# Recognition of a Nocardioidaceae signal peptidase I by a minibinder

The target was signal peptidase I from Nocardioidaceae.

Target sequence: MHPAVSLRRPHHLGWWAGAVAAGIVTLSLATGLVGHATVTSPSMAPAHDAGSTLLTTTLGTSRLDRGDVVVFDMPRSWSDAERQRLGAAPGDTSGTEAMVKRVIGLPGDRVTCCAPGGTLMRNGRVLDEPYLAEPPADVANGTYDVTVPPGHVWVLGDNRRRSFDSRAMRARPGESGFLPLSSVRARVLLGWP

Starting binder, 84 residues: DEFEELYARFVRELFEIFRDFLRALRESDDDDDVPELFREFLRRVMELIREHPRRIEAVARRLGGGRDVRRRVYREFNVYMISQ

All structures and binding changes described here came from computational prediction, and none was measured.

## The binder's first two helices and the loop between them

The Tyr7→Asn variant did essentially nothing to predicted binding relative to the starting design, which remained the reference. Tyr7, in the binder's first helix, had hydrogen-bonded to the backbone of target Ala30, whereas the shorter asparagine found no steady partner. Elsewhere, binder Asp30 gained a salt bridge with target Arg9, and binder Arg67 settled against target Thr93. The lost hydrogen bond was probably either worth little or offset by these gains.

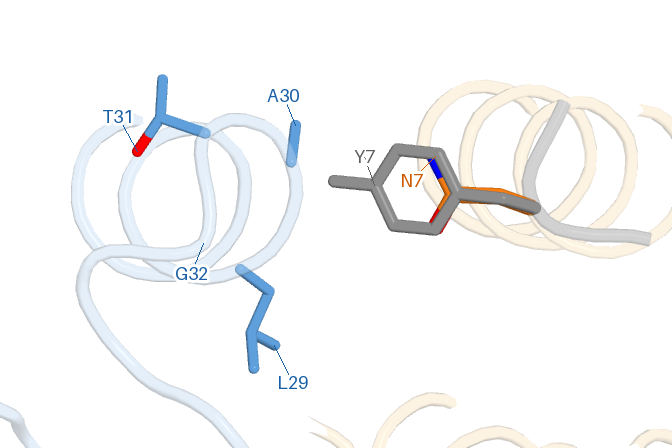
Tyr7→Asn beside target Leu29, Ala30, Thr31 and Gly32, with the old side chain gray, the new one orange and target residues blue. The close-ups each come from a single predicted structure, whose polar contacts are dashed; the discussion ignores those that don't recur across predictions.

Phe38→Leu was computed to be binding-neutral and was not kept. From the second helix, the phenylalanine had rested on target Ala21 and Ala22; leucine only grazed these and Gly18. Alanine and glycine leave a shallow, nonpolar surface on a helix, and a smaller hydrophobic side chain apparently covered it well enough.

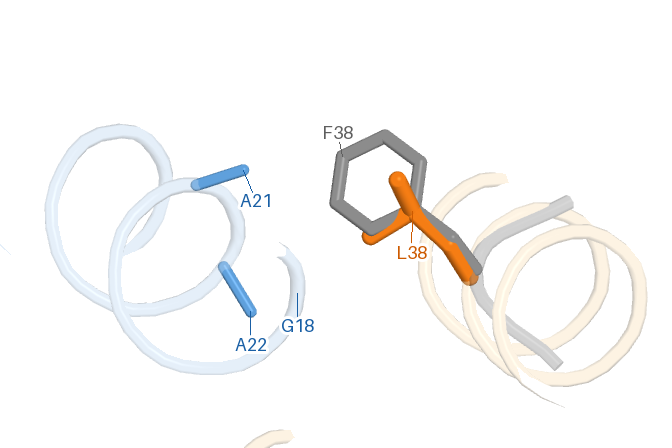
Phe38→Leu with target Gly18, Ala21 and Ala22.

For Asp30→Asn, the predicted change in binding was nil, and the reference stood. Binder Asp30, in the loop between the first two helices, had brushed target Trp15, and the asparagine brushed His11 instead. The mutation removed a charge while preserving shape, which suggested that the charge contributed little at this peripheral site.

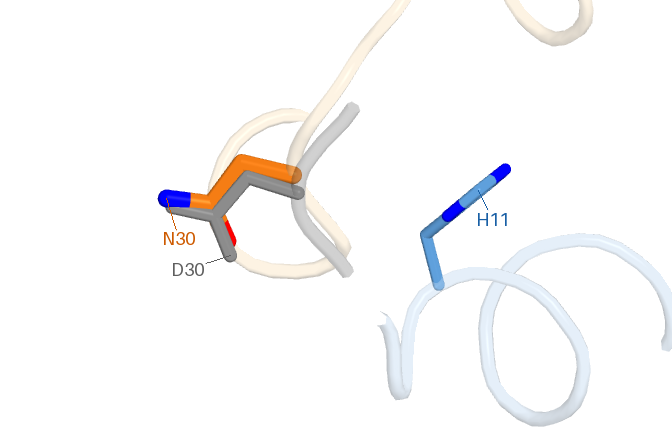
Asp30→Asn with target His11.

The sequence containing Asp29→Glu was modelled as binding the target with unchanged tightness, and it too was set aside. This neighbouring loop residue kept its charge and grew by one methylene group. Aspartate had made only glancing contact with target Trp15, and glutamate made no steady contact, so there seemed to have been little to lose.

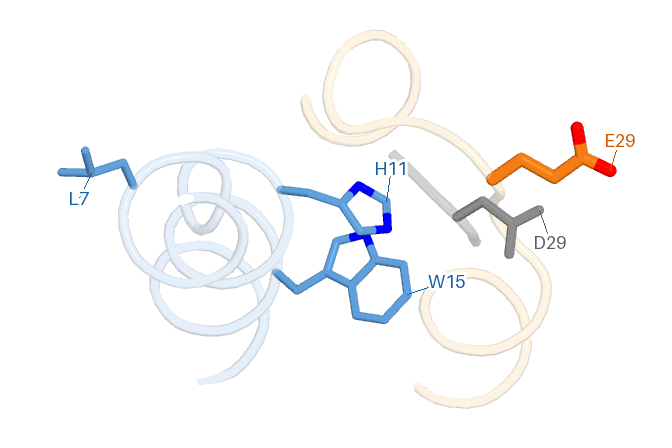
Asp29→Glu with target Leu7, His11 and Trp15.

## The target's strands and the adjoining helix

Introducing Tyr80→Phe brought no shift in predicted binding, and tyrosine stayed. In the binder's C-terminal tail, both residues formed backbone hydrogen bonds with the target strand at His36 and Thr38, and both lay against Ala37, Val71 and Arg185. Because every one of these contacts survived removal of the hydroxyl, the ring and main chain appeared to supply the recognition.

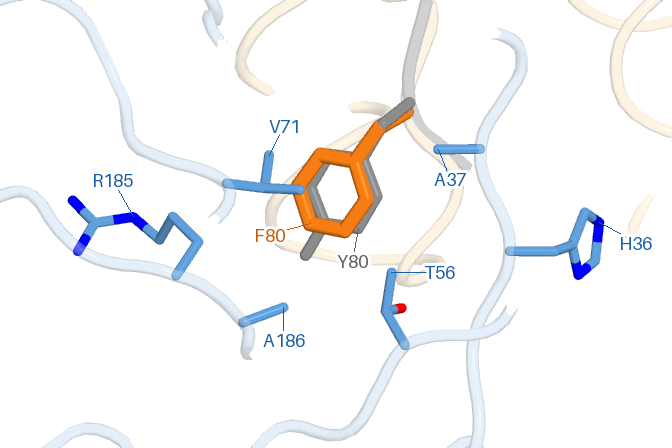
Tyr80→Phe with target His36, Ala37, Thr56, Val71, Arg185 and Ala186.

The predicted affinity of the Phe15→Ile variant came out even with the reference, which was retained. Phe15, in the first helix, had covered target Thr26 and Ala30, while the shorter, branched isoleucine made no lasting contact. In the reference, binder Leu14 also touched both residues, and this overlap may explain why the ring was dispensable.

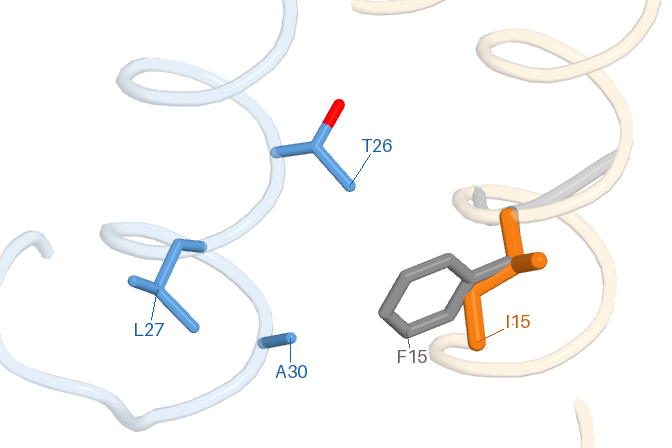
Phe15→Ile with target Thr26, Leu27 and Ala30.

The Pro53→Tyr variant improved predicted binding and became the new reference. Proline, in the binder's second helix, had sat against target His36; the longer tyrosine reached along the same strand to Thr38.

The surrounding contacts rearranged as well. Binder Met46 gained contact with target Thr53, binder Arg50 hydrogen-bonded to the backbone of target Trp192, and binder Tyr80 met target Ala186. In exchange, binder Phe10 left target His36, and target Thr38 lost both its backbone bond with Tyr80 and its contact with binder Met81. An aromatic ring offers a broad face to a strand surface, and replacing proline restores a backbone NH and relaxes local geometry. Either effect could have helped the second helix seat itself.

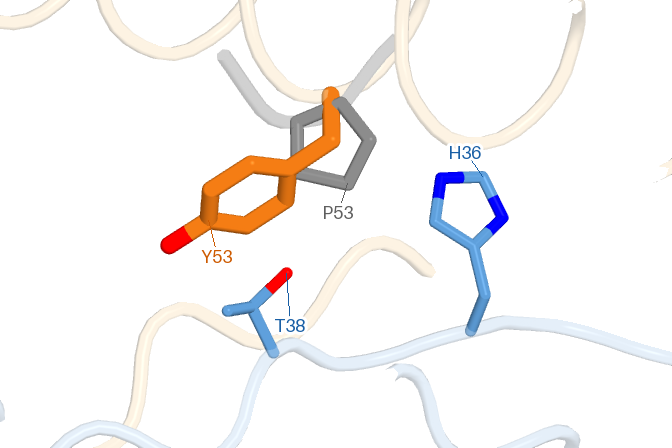
Pro53→Tyr with target His36 and Thr38.

## The connecting loop and the C-terminal tail

Asp30→Gly, made on the Tyr53 reference, was neutral for predicted binding and was not adopted. Here the aspartate had only skimmed target Arg9. Glycine had no steady contact, although adjacent binder Asp31 gained one with target Gly14. Together with the asparagine variant, this implied that position 30 needed neither a charge nor a side chain.

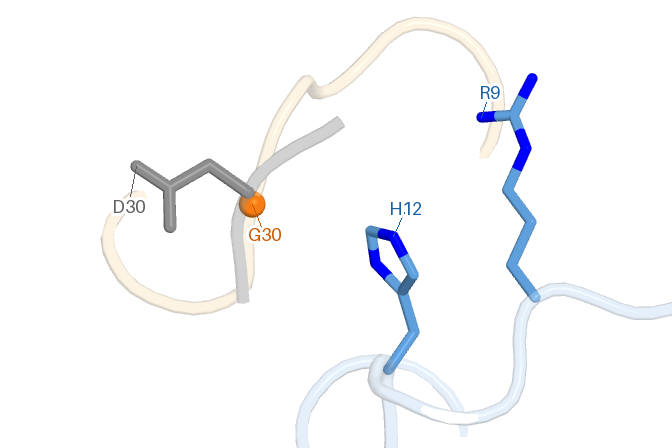
Asp30→Gly with target Arg9 and His12.

For Asn78→Pro, the computed binding showed no real change, leaving the reference in place. Asn78, in the tail, had hydrogen-bonded to the backbone of target Gly32, touched Gly35 and made a main-chain hydrogen bond with His36. Proline gave up the first bond but nestled against both glycines and kept the link to His36, presumably through its carbonyl, since it has no backbone NH.

Binder Asp31 and Tyr80 gained contacts with target Gly14 and Thr56, respectively, while binder Met46 lost target Thr53. The main-chain link may have mattered more here than the side-chain amide.

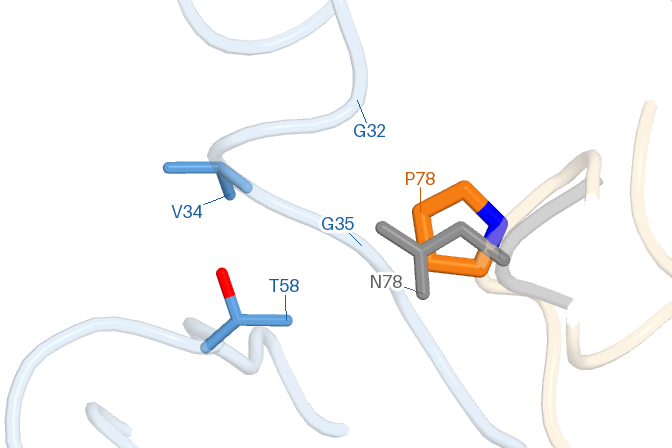
Asn78→Pro with target Gly32, Val34, Gly35 and Thr58.

The sequence containing Met81→Phe was predicted to bind the target more tightly, and it took over as the reference, carrying Tyr53 with it. Methionine at this tail position had scarcely reached target Thr96. Phenylalanine formed a backbone-to-backbone hydrogen bond with target Ala98. Binder Arg70, in the third helix, also gained hydrogen bonds to the side chain and backbone of target Thr96, and binder Tyr53 picked up target Ala37 as Tyr80 let go of it.

The ring itself had no steady contact with the target, so its benefit was probably indirect. A bulkier, less flexible side chain may have positioned the tail and third helix against the target's Thr96–Ala98 loop.

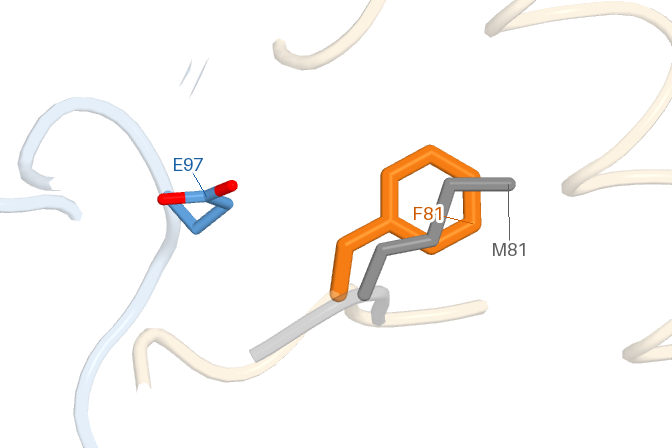
Met81→Phe with target Glu97.

## The first helix and the base of the tail

Introducing Leu22→Gln left predicted binding where it was, so leucine was retained. This first-helix residue had leaned on target Ala19, and the polar glutamine held no steady contact. At the far end of the binder, the backbone of Ser83 gained a hydrogen bond to target Thr40. Binder Leu25 also covered Ala19 in the reference, which may have made the contact from Leu22 expendable.

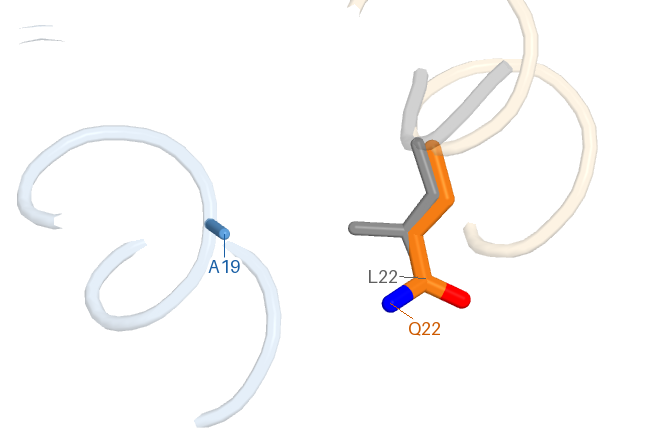
Leu22→Gln with target Ala19.

Set against the reference, the computed affinity of the Tyr7→Phe variant came out level, and the mutation was dropped. Without the hydroxyl, the hydrogen bond to the backbone of target Ala30 disappeared, leaving the ring in light contact with Leu29 and Ala30. Binder Ile49 gained target Trp192, and binder Met46 lost target Thr53. Two different replacements had now removed this bond without a predicted cost, suggesting that it was a minor one.

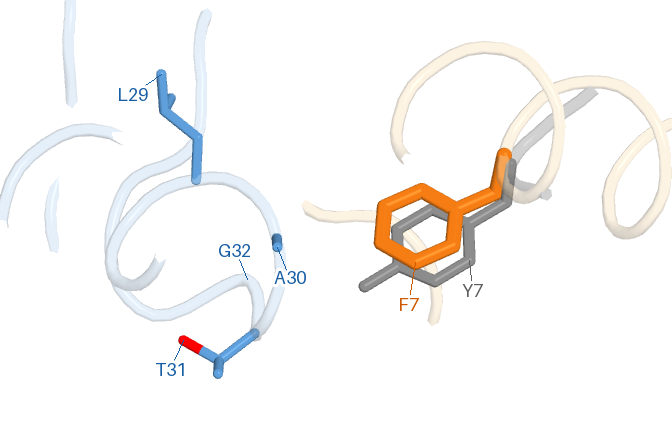
Tyr7→Phe with target Leu29, Ala30, Thr31 and Gly32.

The Arg26→Asp variant made essentially no difference to predicted binding and did not replace the reference. Arginine, at the end of the first helix, had lain at the fringe of target Arg8 and Trp15. Aspartate hydrogen-bonded to Trp15, whose indole NH is a natural donor for a carboxylate. A close approach of like charges between binder Arg71 and target Arg185 also vanished. Both changes looked favorable, so the contacts did not explain the flat result.

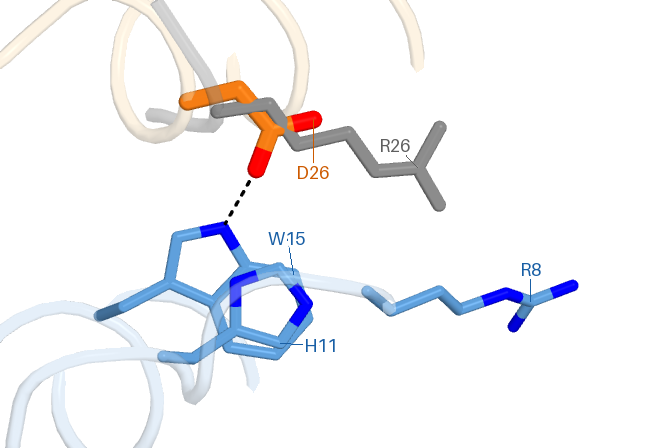
Arg26→Asp with target Arg8, His11 and Trp15.

Asn78→Ser was predicted to be binding-neutral, and asparagine stayed. Serine preserved both the hydrogen bond to the backbone of target Gly32 and the main-chain bond with His36, while the backbone of binder Ser83 gained a bond to target Thr40. A hydroxyl could evidently stand in for the amide. Asparagine, proline and serine all shared the His36 link, consistent with a position recognized mainly through its backbone.

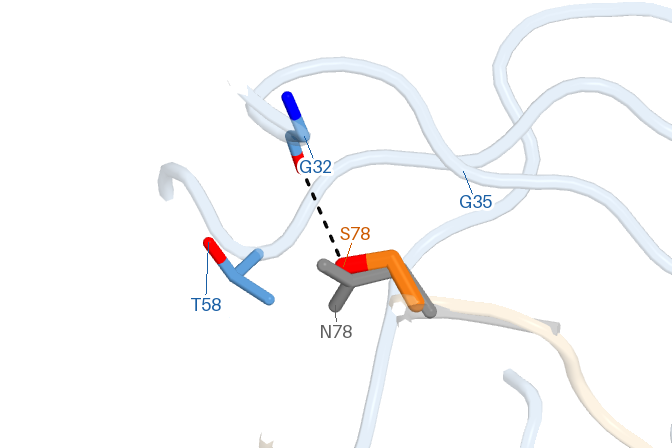
Asn78→Ser with target Gly32, Gly35 and Thr58.

For Leu25→Asp, the predicted change in binding was a large decrease, and the reference was kept. Leu25, late in the first helix, had fitted against target Trp15 and Ala19, with its backbone hydrogen-bonded to Trp15. Aspartate lost all of this and bonded to target His11 instead.

The disturbance spread: binder Leu22 lost target Ala19, Met46 lost target Thr53, and Tyr53 lost target Ala37. New contacts from binder Ile49 to target Trp192 and from binder Tyr74 to target Asp73 did not compensate. A carboxylate is costly to strip of water and cannot replace leucine on a nonpolar patch, so the mutation probably unseated this end of the helix.

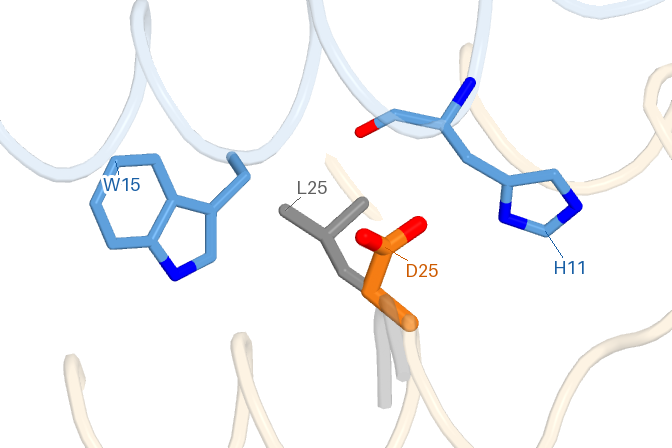
Leu25→Asp with target His11 and Trp15, the old binder laid onto the new pose.

## The assembled complex

The best design combined Pro53→Tyr and Met81→Phe. Its predicted binding was far better than that of the starting design, and its interface was modelled with confidence.

Final binder: DEFEELYARFVRELFEIFRDFLRALRESDDDDDVPELFREFLRRVMELIREHYRRIEAVARRLGGGRDVRRRVYREFNVYFISQ

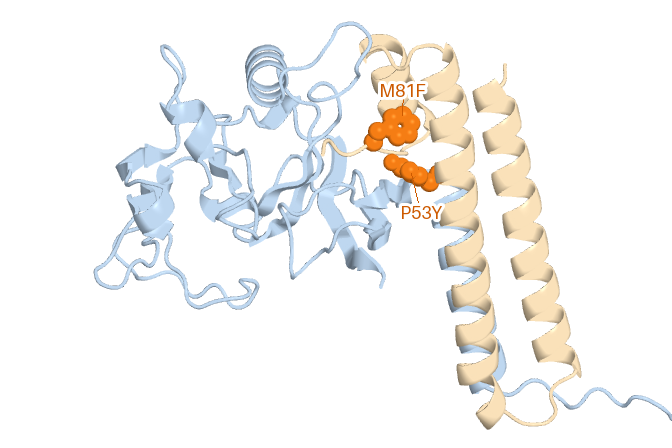
The whole final complex, with the target pale blue, the binder pale orange and the side chains that differ from the start as orange spheres.

## What this target wants from a binder

The predictions favored a nonpolar face along the target's helix from Trp15 to Ala30. Binder Leu25, against target Trp15 and Ala19, was the most sensitive position tested: a hydrophobic side chain suited it, and aspartate was the substitution to avoid. Binder Leu14, Phe18, Phe21 and Phe41 lined the same helix, although they were never varied. Positions 7, 15, 22 and 38 each tolerated reduced contact when changed singly.

At the target's His36–Thr38 strand, the predictions favored tyrosine over proline at binder position 53, along with a tail that offered backbone hydrogen bonds from positions 78 and 80. Position 78 accepted asparagine, serine or proline, and either tyrosine or phenylalanine served at 80 against target Val71 and Arg185. Phenylalanine was preferred to methionine at 81, where it accompanied new hydrogen bonds to target Thr96 and Ala98.

Changes in charge or length at peripheral binder positions 26, 29 and 30 brought no predicted benefit. The predictions instead favored keeping the hydrophobic contact at 25 and placing aromatic side chains at 53 and 81.